# Reading an Interface: A Minibinder Against a NIPSNAP Domain Protein

The target is a NIPSNAP domain-containing protein from Acidimicrobiia, and the sequence used here may be one domain of it. The binder is a small protein of three helices and a loop-like tail.

Target sequence: MSHLYEFRDYHFNGDFDAYKEWWKEGLAVLGARMDVLGVWFDCGIPARISGADPMPLPHGSANVTWVIRWDDLAQRDQTWEALQDNEEWIACAERHPGFEGYQHMSVRFLEQL

Starting binder sequence: NSSELYKKVIDEFKKLVKDNPDLPQEEFKKKAKKILEKFLKKAEEIGDEKLARKLKVAYKFFVYFGRVEAYDFLAQ

Predicted complex (target, then binder):
Amino acid sequence: MSHLYEFRDYHFNGDFDAYKEWWKEGLAVLGARMDVLGVWFDCGIPARISGADPMPLPHGSANVTWVIRWDDLAQRDQTWEALQDNEEWIACAERHPGFEGYQHMSVRFLEQL
Amino acid sequence: NSSELYKKVIDEFKKLVKDNPDLPQEEFKKKAKKILEKFLKKAEEIGDEKLARKLKVAYKFFVYFGRVEAYDFLAQ
Repeated sequence: MSHLYEFRDYHFNGDFDAYKEWWKEGLAVLGARMDVLGVWFDCGIPARISGADPMPLPHGSANVTWVIRWDDLAQRDQTWEALQDNEEWIACAERHPGFEGYQHMSVRFLEQL
Repeated sequence: NSSELYKKVIDEFKKLVKDNPDLPQEEFKKKAKKILEKFLKKAEEIGDEKLARKLKVAYKFFVYFGRVEAYDFLAQ
């Protein structure tokens, strides 16, 4: 059985401690509805890059990565759409420490070897 | 109904992204806010508080994620 993996990479330069605290609630709400494999945060060790920097951004590489496993793209789209009506998710999003902290975001859809 | 209003807002947000791929963020935010304000007024007129909350949340995701994810700003 083949799965779809969604890798979400963000650079967030707002209140990072508040953002990590918010993610505890975010992970609980999202994890009840989707297969979140993990959420990872920059730990202060500088990135090590060999060759040309493919992401020469003012704010640097992504400092948050999280990964979701799906059956397929249709399940992924349906789940995210249903969340927009979910009261727990709406309330969680309202408590977010500040969307202006997002400097760049990327979403990749990958398959497992 | 409220589902139809929400879809119209999403469609207007998607059109804004399509028509303005390189707009500076502050100008993009101002245009998105005008869309939000129009539909918040409609939500108030029909007394749909949940729709108003959904629109405010969708606006936040749209302003900061909508151009990265082109047509799927509802996903995190």

Everything said here about structure or binding comes from a model's prediction; none of it has been measured in a laboratory.

The site is made mostly of helical residues of the target between Arg76 and Glu100, joined by strand residues such as Glu6, Arg8, Tyr10, Met105 and Val107, and by Tyr102 in a loop. It has two characters. Glu81, Asp85, Glu87 and Glu94 are acidic, while Trp89, Ala93, Phe99, Tyr102 and Met105 offer a greasy, largely aromatic surface. Arg8 and Arg76 add positive charge at one edge.

In the starting design, binder helix 3 does most of the work. Lys50, Arg53 and Lys54 face the acids, Phe61, Tyr64 and Phe65 cover the greasy surface, and Glu69 in the tail pairs with Arg8. Each step below changes the best design so far, which at first is this one.

## 1. Tyr6Thr/Tyr64Trp/Gln76Glu

Problem: These mutations fall in helix 1, helix 3 and the tail. What is the triple change likely to do to binding?

Solution: Likely diminish it, and by a large margin, so the starting design stays the best so far. Before the change, Tyr64 rests against the target's Phe99 and Glu100, Gln76 lies against Trp80, and Tyr6 only grazes Gln84. Afterwards the model finds no placement it trusts, so no new contacts can be read. The three mutations came together, and the loss can't be assigned to one of them.

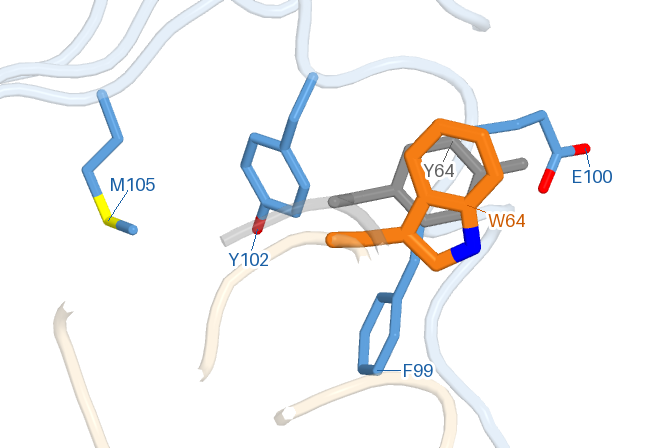
Close-up of Tyr64Trp, with the old side chain in gray, the new one in orange and the target's Phe99, Glu100, Tyr102 and Met105 in blue. These views use one predicted model apiece and draw its polar contacts as dashes; some don't hold up in repeat predictions, and the text doesn't count them.

## 2. Lys60Arg/Phe61Val/Val68Pro

Problem: Two neighbors in helix 3 and one tail residue change. With this variant, is the binder predicted to become less sticky toward the target?

Solution: Yes, far less sticky, and the best design so far is unchanged. Phe61 had covered Trp89, Ala93 and Phe99 of the target, Lys60 had lain along Phe99, and Val68 had touched Met105 and Ser106. The variant has no reliable predicted placement. One plausible reason is that valine, smaller and not aromatic, fills less of the greasy surface than phenylalanine.

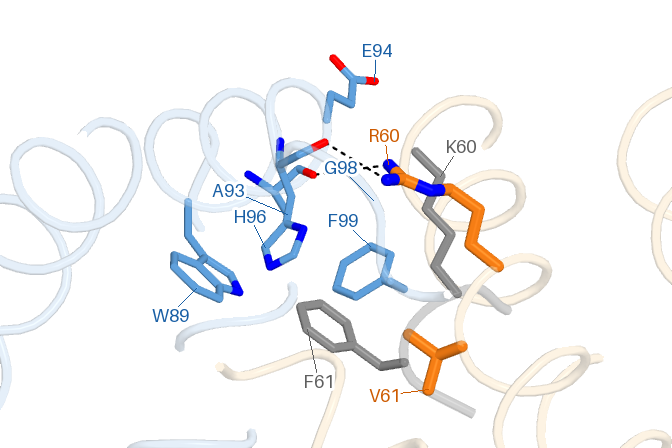
Close-up of Lys60Arg and Phe61Val, with the target's Trp89, Ala93, Glu94, His96, Gly98 and Phe99.

## 3. Phe28Leu/Glu69Asp/Leu74Gly

Problem: One mutation is in helix 2 and two are in the tail. Tell what they do to predicted affinity for the target.

Solution: They plainly raise it, and all three are carried forward. Residue 28 has no steady contact with the target before or after, and residue 74 only grazes it in both forms. The visible change is at 69: glutamate pairs with Arg8 and lies against Val107, whereas aspartate pairs with both Arg8 and Arg76, despite sitting near the like-charged Glu6. The second salt bridge may help, though the other two mutations could also contribute.

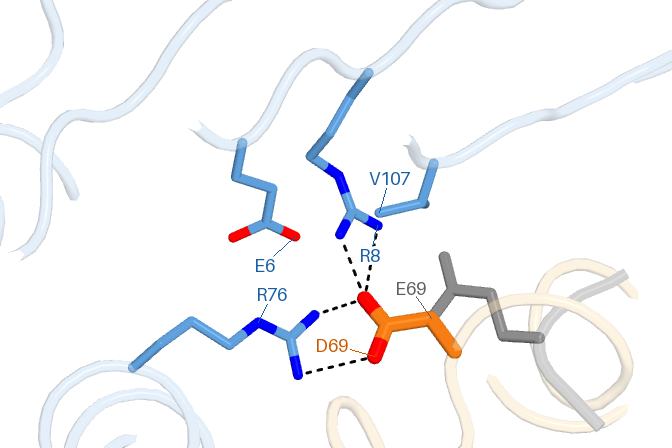
Close-up of Glu69Asp, with the target's Glu6, Arg8, Arg76 and Val107.

## 4. Tyr6Leu/Asp72Ala

Problem: A helix 1 aromatic and a tail acid are replaced. Does this weaken predicted binding?

Solution: No, it strengthens it plainly, and both mutations are kept. Tyr6 had rested on the target's Gln84; Leu6 rests on Asp85 instead. Asp72 loses a hydrogen bond made by its backbone to Gln84, and Ala72 has no steady contact. Elsewhere, Ser3 gains a hydrogen bond to Asp85, Ile10 now covers Gln84, and Lys50 lies along Glu87, while Arg53 gives up its salt bridge with Glu87 and its packing on Ile90. The new helix 1 contacts probably outweigh those losses, but the pair can't be separated.

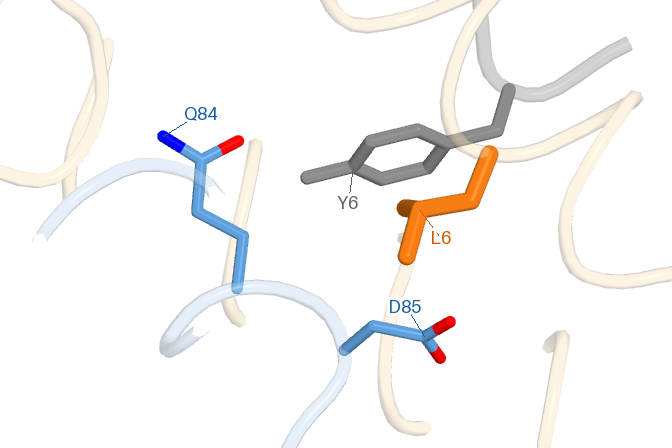
Close-up of Tyr6Leu, with the target's Gln84 and Asp85.

## 5. Leu6Arg/Phe61Val

Problem: Position 6 becomes charged and position 61 becomes smaller. What is this likely to do to binding?

Solution: Likely diminish it severely; Leu6 and Phe61 stay. Arg6 does gain a salt bridge with the target's Asp85 while still packing there. Val61, however, touches only Phe99, where Phe61 also covered Trp89 and Ala93. Ser3 loses its hydrogen bond to Asp85, Ile10 leaves Gln84, and Lys54 no longer packs on Asp85, while Phe65 picks up Phe99. The smaller side chain at 61 likely costs more than the new charge pair returns.

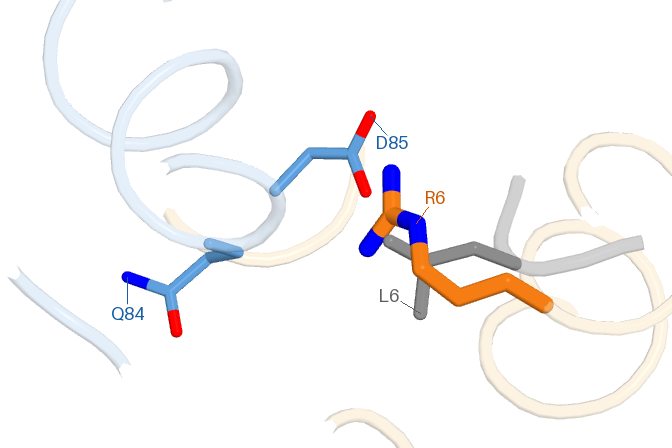
Close-up of Leu6Arg, with the target's Gln84 and Asp85.

## 6. Arg53Ala/Phe61Tyr

Problem: Both mutations are in helix 3. With this variant, is the binder predicted to become less sticky toward the target?

Solution: Yes, much less sticky, so neither mutation is kept. Arg53 had packed against the target's Glu94 and formed a salt bridge with it, and Phe61 had covered Trp89, Ala93 and Phe99. The variant has no trustworthy predicted placement. Alanine has no charge to offer Glu94, which may be part of the reason; the share due to tyrosine is unknown.

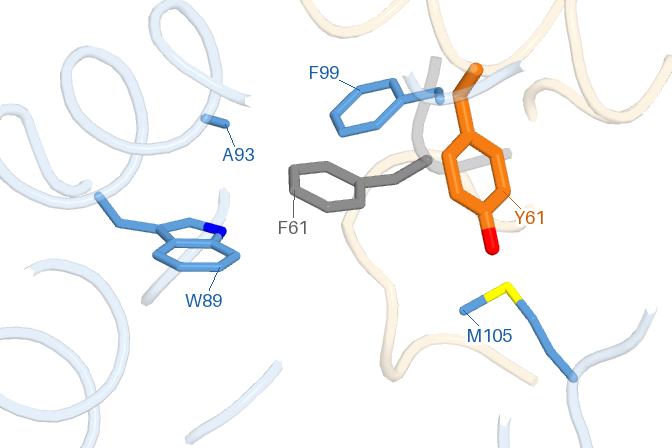
Close-up of Phe61Tyr, with the target's Trp89, Ala93, Phe99 and Met105.

## 7. Ile10Ser/Arg53Lys

Problem: Helix 1 gains a small polar residue, and helix 3 swaps one positive residue for another. Tell what this does to predicted affinity for the target.

Solution: It lowers it greatly, and the best design so far stands. Ser10 trades Ile10's packing on the target's Gln84 for a hydrogen bond to the same residue. Lys53 still lies against Glu94 but no longer forms the salt bridge. Losing that charge pair probably hurts, although the serine may matter as much.

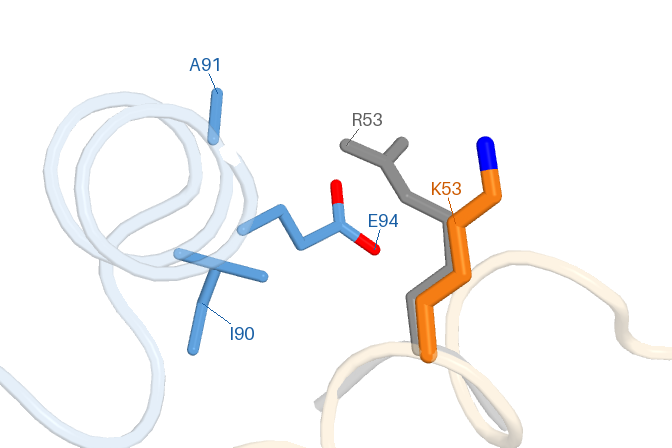
Close-up of Arg53Lys, with the target's Ile90, Ala91 and Glu94.

## 8. Arg53Asp/Phe65Trp/Gly74Ile

Problem: Two helix 3 residues and one tail residue change. Does this weaken predicted binding?

Solution: Yes, by a large margin, and none of the three is kept. Arg53 had paired with the target's Glu94, Phe65 had covered Tyr10, Tyr102 and Met105, and Gly74 had made no steady contact. No dependable placement is predicted for the variant. Aspartate reverses the charge facing Glu94, so repulsion there is a likely contributor.

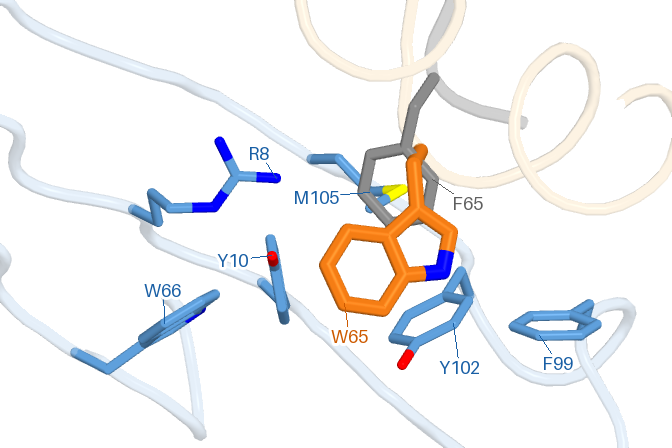
Close-up of Phe65Trp, with the target's Arg8, Tyr10, Trp66, Phe99, Tyr102 and Met105.

## 9. Val57Ile/Gly74Ala/Gln76Leu

Problem: All three positions receive a larger or greasier side chain. What is this likely to do to binding?

Solution: Likely diminish it strongly, leaving the best design so far in place. Yet contacts are added. Ile57 keeps the target's Ile90 and Ala93 and reaches Glu94 and Phe99; Ala74 meets Trp80; Leu76 covers Trp89, Ala93, Phe99 and Tyr102, and its backbone hydrogen-bonds to Tyr102. Arg53 also regains a salt bridge with Glu87. Against this, Lys50 loses its own salt bridge with Glu87, Lys54 stops packing on Asp85, and Val68 leaves Met105. These contacts don't account for so large a drop.

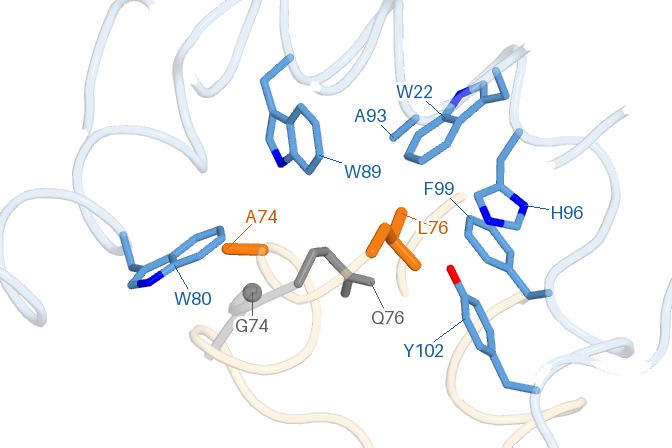
Close-up of Gln76Leu and Gly74Ala, with the target's Trp22, Trp80, Trp89, Ala93, His96, Phe99 and Tyr102.

## 10. Leu6Arg/Tyr64Phe/Asp69Asn

Problem: Helix 1 gains a charge, helix 3 loses a hydroxyl, and the tail loses a charge. With this variant, is the binder predicted to become less sticky toward the target?

Solution: Yes, far less sticky, and all three mutations are dropped. Arg6 pairs with the target's Asp85, but Ser3's hydrogen bond to Asp85 and Ile10's packing on Gln84 disappear. Phe64 keeps Phe99 and Glu100 but loses Tyr102, while Phe65 gains Phe99. Asn69 hydrogen-bonds to Arg8, but the salt bridge with Arg76 is gone. A neutral side chain can't replace that charge pair, which is one likely cost among several.

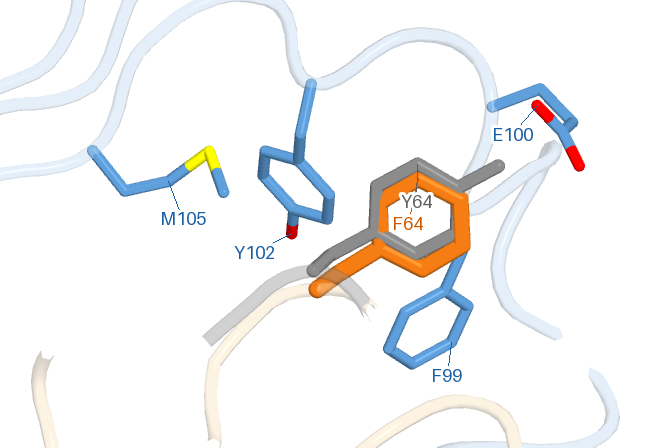
Close-up of Tyr64Phe, with the target's Phe99, Glu100, Tyr102 and Met105.

## 11. Ser3Lys/Gln76Asn

Problem: The mutations sit near the two ends of the binder. Tell what they do to predicted affinity for the target.

Solution: They leave it about unchanged, and the best design so far is retained without them. Ser3 gives up its hydrogen bond to the target's Asp85, and Lys3 merely grazes that residue. Gln76 had no steady contact, and Asn76 only brushes several residues, including Tyr10, Trp89 and Tyr102. Light contacts at both ends fit a small net effect.

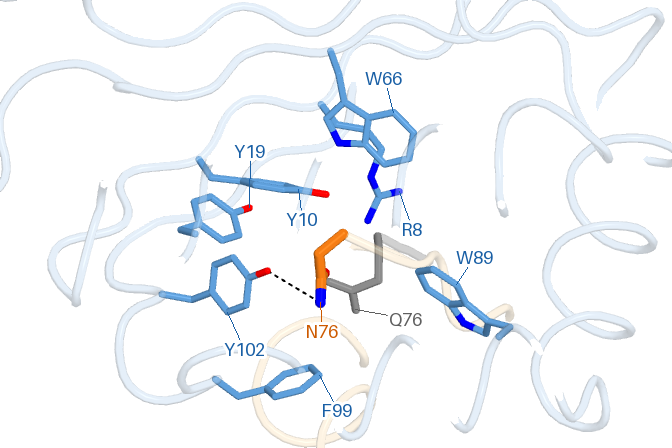
Close-up of Gln76Asn, with the target's Arg8, Tyr10, Tyr19, Trp66, Trp89, Phe99 and Tyr102.

## 12. Lys14Arg/Lys60Ile/Val68Ile

Problem: One residue changes in each of helix 1, helix 3 and the tail. Does this weaken predicted binding?

Solution: Yes, heavily, so the earlier residues remain. Arg14 keeps Lys14's salt bridge with the target's Glu81, and Ile60 still lies on Phe99. Ile68 holds Val107 but loses Met105. Ser3's hydrogen bond to Asp85 and Lys54's packing on Asp85 also vanish. These changes look too modest to explain the size of the loss.

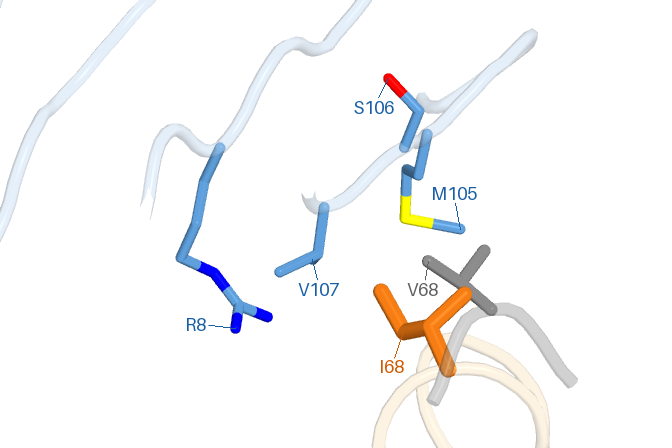
Close-up of Val68Ile, with the target's Arg8, Met105, Ser106 and Val107.

## 13. Leu6Ala/Val57Asn

Problem: Helix 1 gets a smaller side chain and helix 3 a polar one. What is this likely to do to binding?

Solution: Likely diminish it, plainly, and neither mutation is carried forward. Ala6 loses the target's Asp85, probably because it is too small to keep that contact. Asn57 exchanges packing on Ile90 and Ala93 for a side-chain hydrogen bond to Ile90's backbone. Ser3, Ile10 and Tyr64 lose their contacts with Asp85, Gln84 and Tyr102 in turn. Gains elsewhere, with Arg53 on Ile90, Lys60 bonding to Ala93's backbone and Phe65 on Phe99, don't make up the difference.

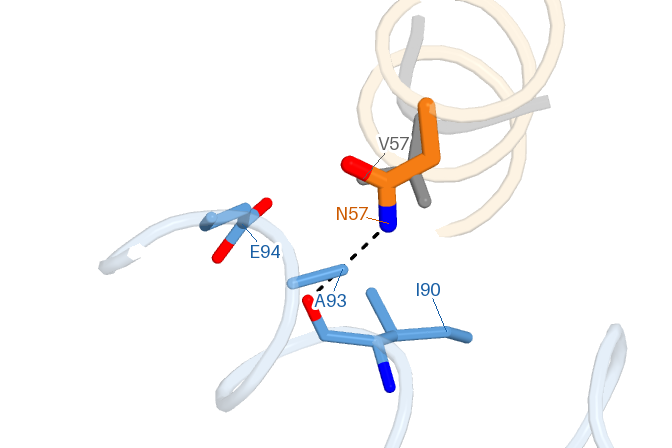
Close-up of Val57Asn, with the target's Ile90, Ala93 and Glu94.

## 14. Leu6Val/Lys50Arg/Asp69Ser

Problem: The mutations touch helix 1, the start of helix 3 and the tail. With this variant, is the binder predicted to become less sticky toward the target?

Solution: Yes, very much less, and the best design so far holds. Val6 only skims the target's Gln84 and Asp85. Arg50 keeps the salt bridge with Glu87 but not the packing. Ser69 barely meets Arg8 and Arg76, where Asp69 had a salt bridge with Arg76. Lys54 gains a salt bridge with Glu87, and Phe65 gains Phe99. Serine's lack of charge beside two arginines is a likely part of the loss.

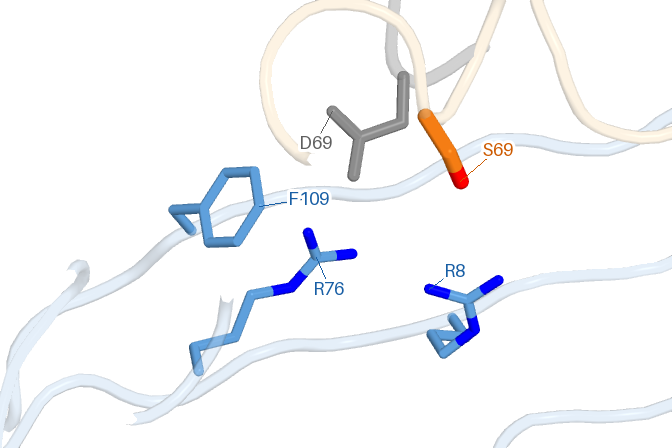
Close-up of Asp69Ser, with the target's Arg8, Arg76 and Phe109.

## 15. Ala32Leu/Phe62Ser

Problem: One mutation is in helix 2 and the other in helix 3. Tell what they do to predicted affinity for the target.

Solution: They plainly raise it, and both are carried forward. Neither position has a steady contact with the target before or after, and no other contact is seen to change. The benefit is therefore probably indirect, and the contacts don't show how it arises.

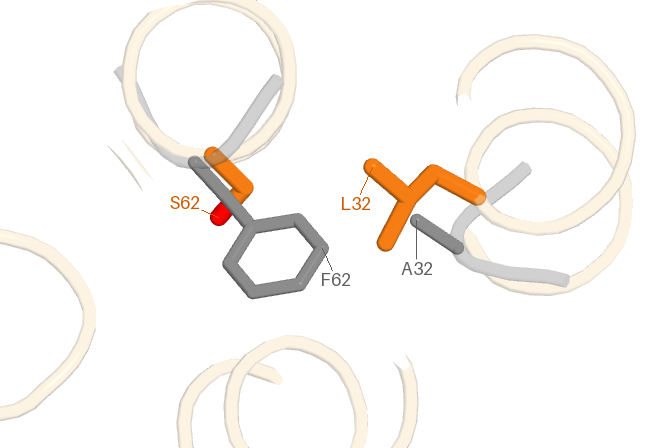
Close-up of Ala32Leu and Phe62Ser, with no target residue close enough to be drawn.

## 16. Leu6Phe/Arg53Lys

Problem: Helix 1 gains an aromatic, and helix 3 keeps its positive charge in a different side chain. Does this weaken predicted binding?

Solution: Yes, plainly, so Leu6 and Arg53 stay. Phe6 covers both Gln84 and Asp85 of the target, but Ile10 leaves Gln84, Ser3 loses its hydrogen bond to Asp85, and Lys54 loses its salt bridge there. Lys53 still packs on Glu94 without the salt bridge, while Phe65 gains Phe99. The lost charge pairs are a likely reason.

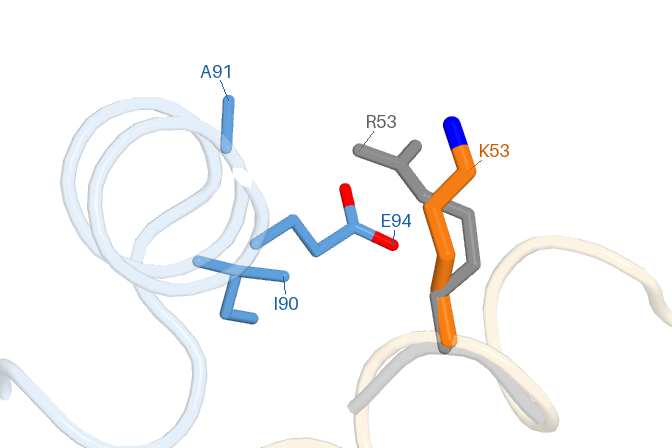
Close-up of Arg53Lys, made alongside Leu6Phe, with the target's Ile90, Ala91 and Glu94.

## 17. Arg53Lys/Ala72Val

Problem: Helix 3 again swaps arginine for lysine, this time with a larger tail residue. What is this likely to do to binding?

Solution: Likely diminish it, plainly, and the best design so far is unchanged. Lys53 lies against the target's Glu94 but again lacks the salt bridge. Ala72 had only grazed Gln84, and Val72 has no steady contact. Phe65 gains Phe99. With so little at stake at 72, the missing salt bridge is the likelier cause.

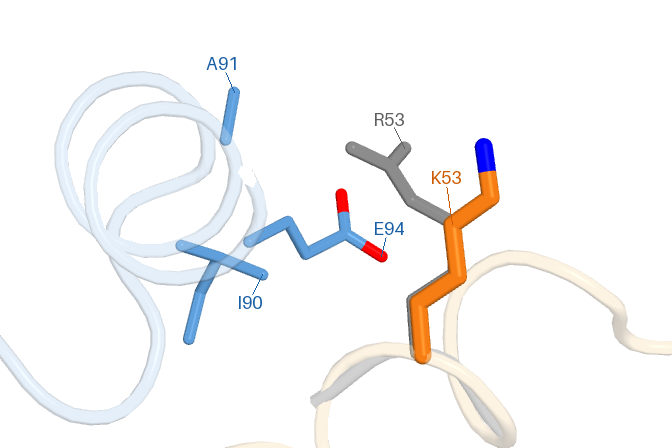
Close-up of Arg53Lys, made alongside Ala72Val, with the target's Ile90, Ala91 and Glu94.

## The best design overall

The best design is the one reached with Ala32Leu/Phe62Ser. It also carries Tyr6Leu, Phe28Leu, Glu69Asp, Asp72Ala and Leu74Gly, and it is predicted to bind far better than the start.

Final binder sequence: NSSELLKKVIDEFKKLVKDNPDLPQEELKKKLKKILEKFLKKAEEIGDEKLARKLKVAYKFSVYFGRVDAYAFGAQ

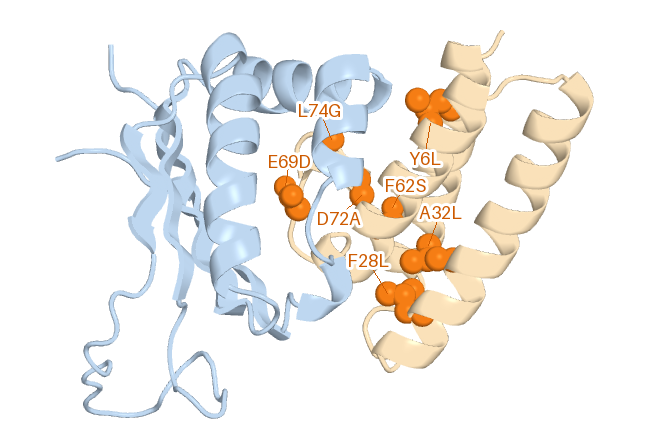
The whole final complex, with the target in pale blue, the binder in pale orange and the side chains that differ from the start as orange spheres.

## What this target wants from a binder

The predictions favor a helix with two faces. Toward the target's acids, it needs positive side chains: Lys50 for Glu87, Arg53 for Glu94 and Lys54 for Asp85. Position 53 gives the most repeated lesson, since alanine, aspartate and lysine all accompany losses, and lysine does so with three different partners.

Toward Trp89, Ala93, Phe99, Tyr102 and Met105, the predictions favor keeping Phe61, Tyr64 and Phe65. Every replacement tried there, even another aromatic, belongs to a much weaker variant, though always with other mutations. Val57 and Val68 are best left as medium-sized greasy residues on the same kind of evidence.

On helix 1, leucine at 6 is the best choice seen, with Ile10 beside it. Smaller, larger and charged substitutes at 6 all come with losses, again in company. In the tail, an acid at 69 suits Arg8 and Arg76, and the neutral replacements accompany large drops.

What to avoid, then, is removing or reversing charge opposite the acids, shrinking the aromatic cover, and assuming that more contacts mean tighter predicted binding. Positions away from the target deserve attention too, as 32 and 62 show. Since no mutation was tried alone, each of these lessons remains an inference from predictions.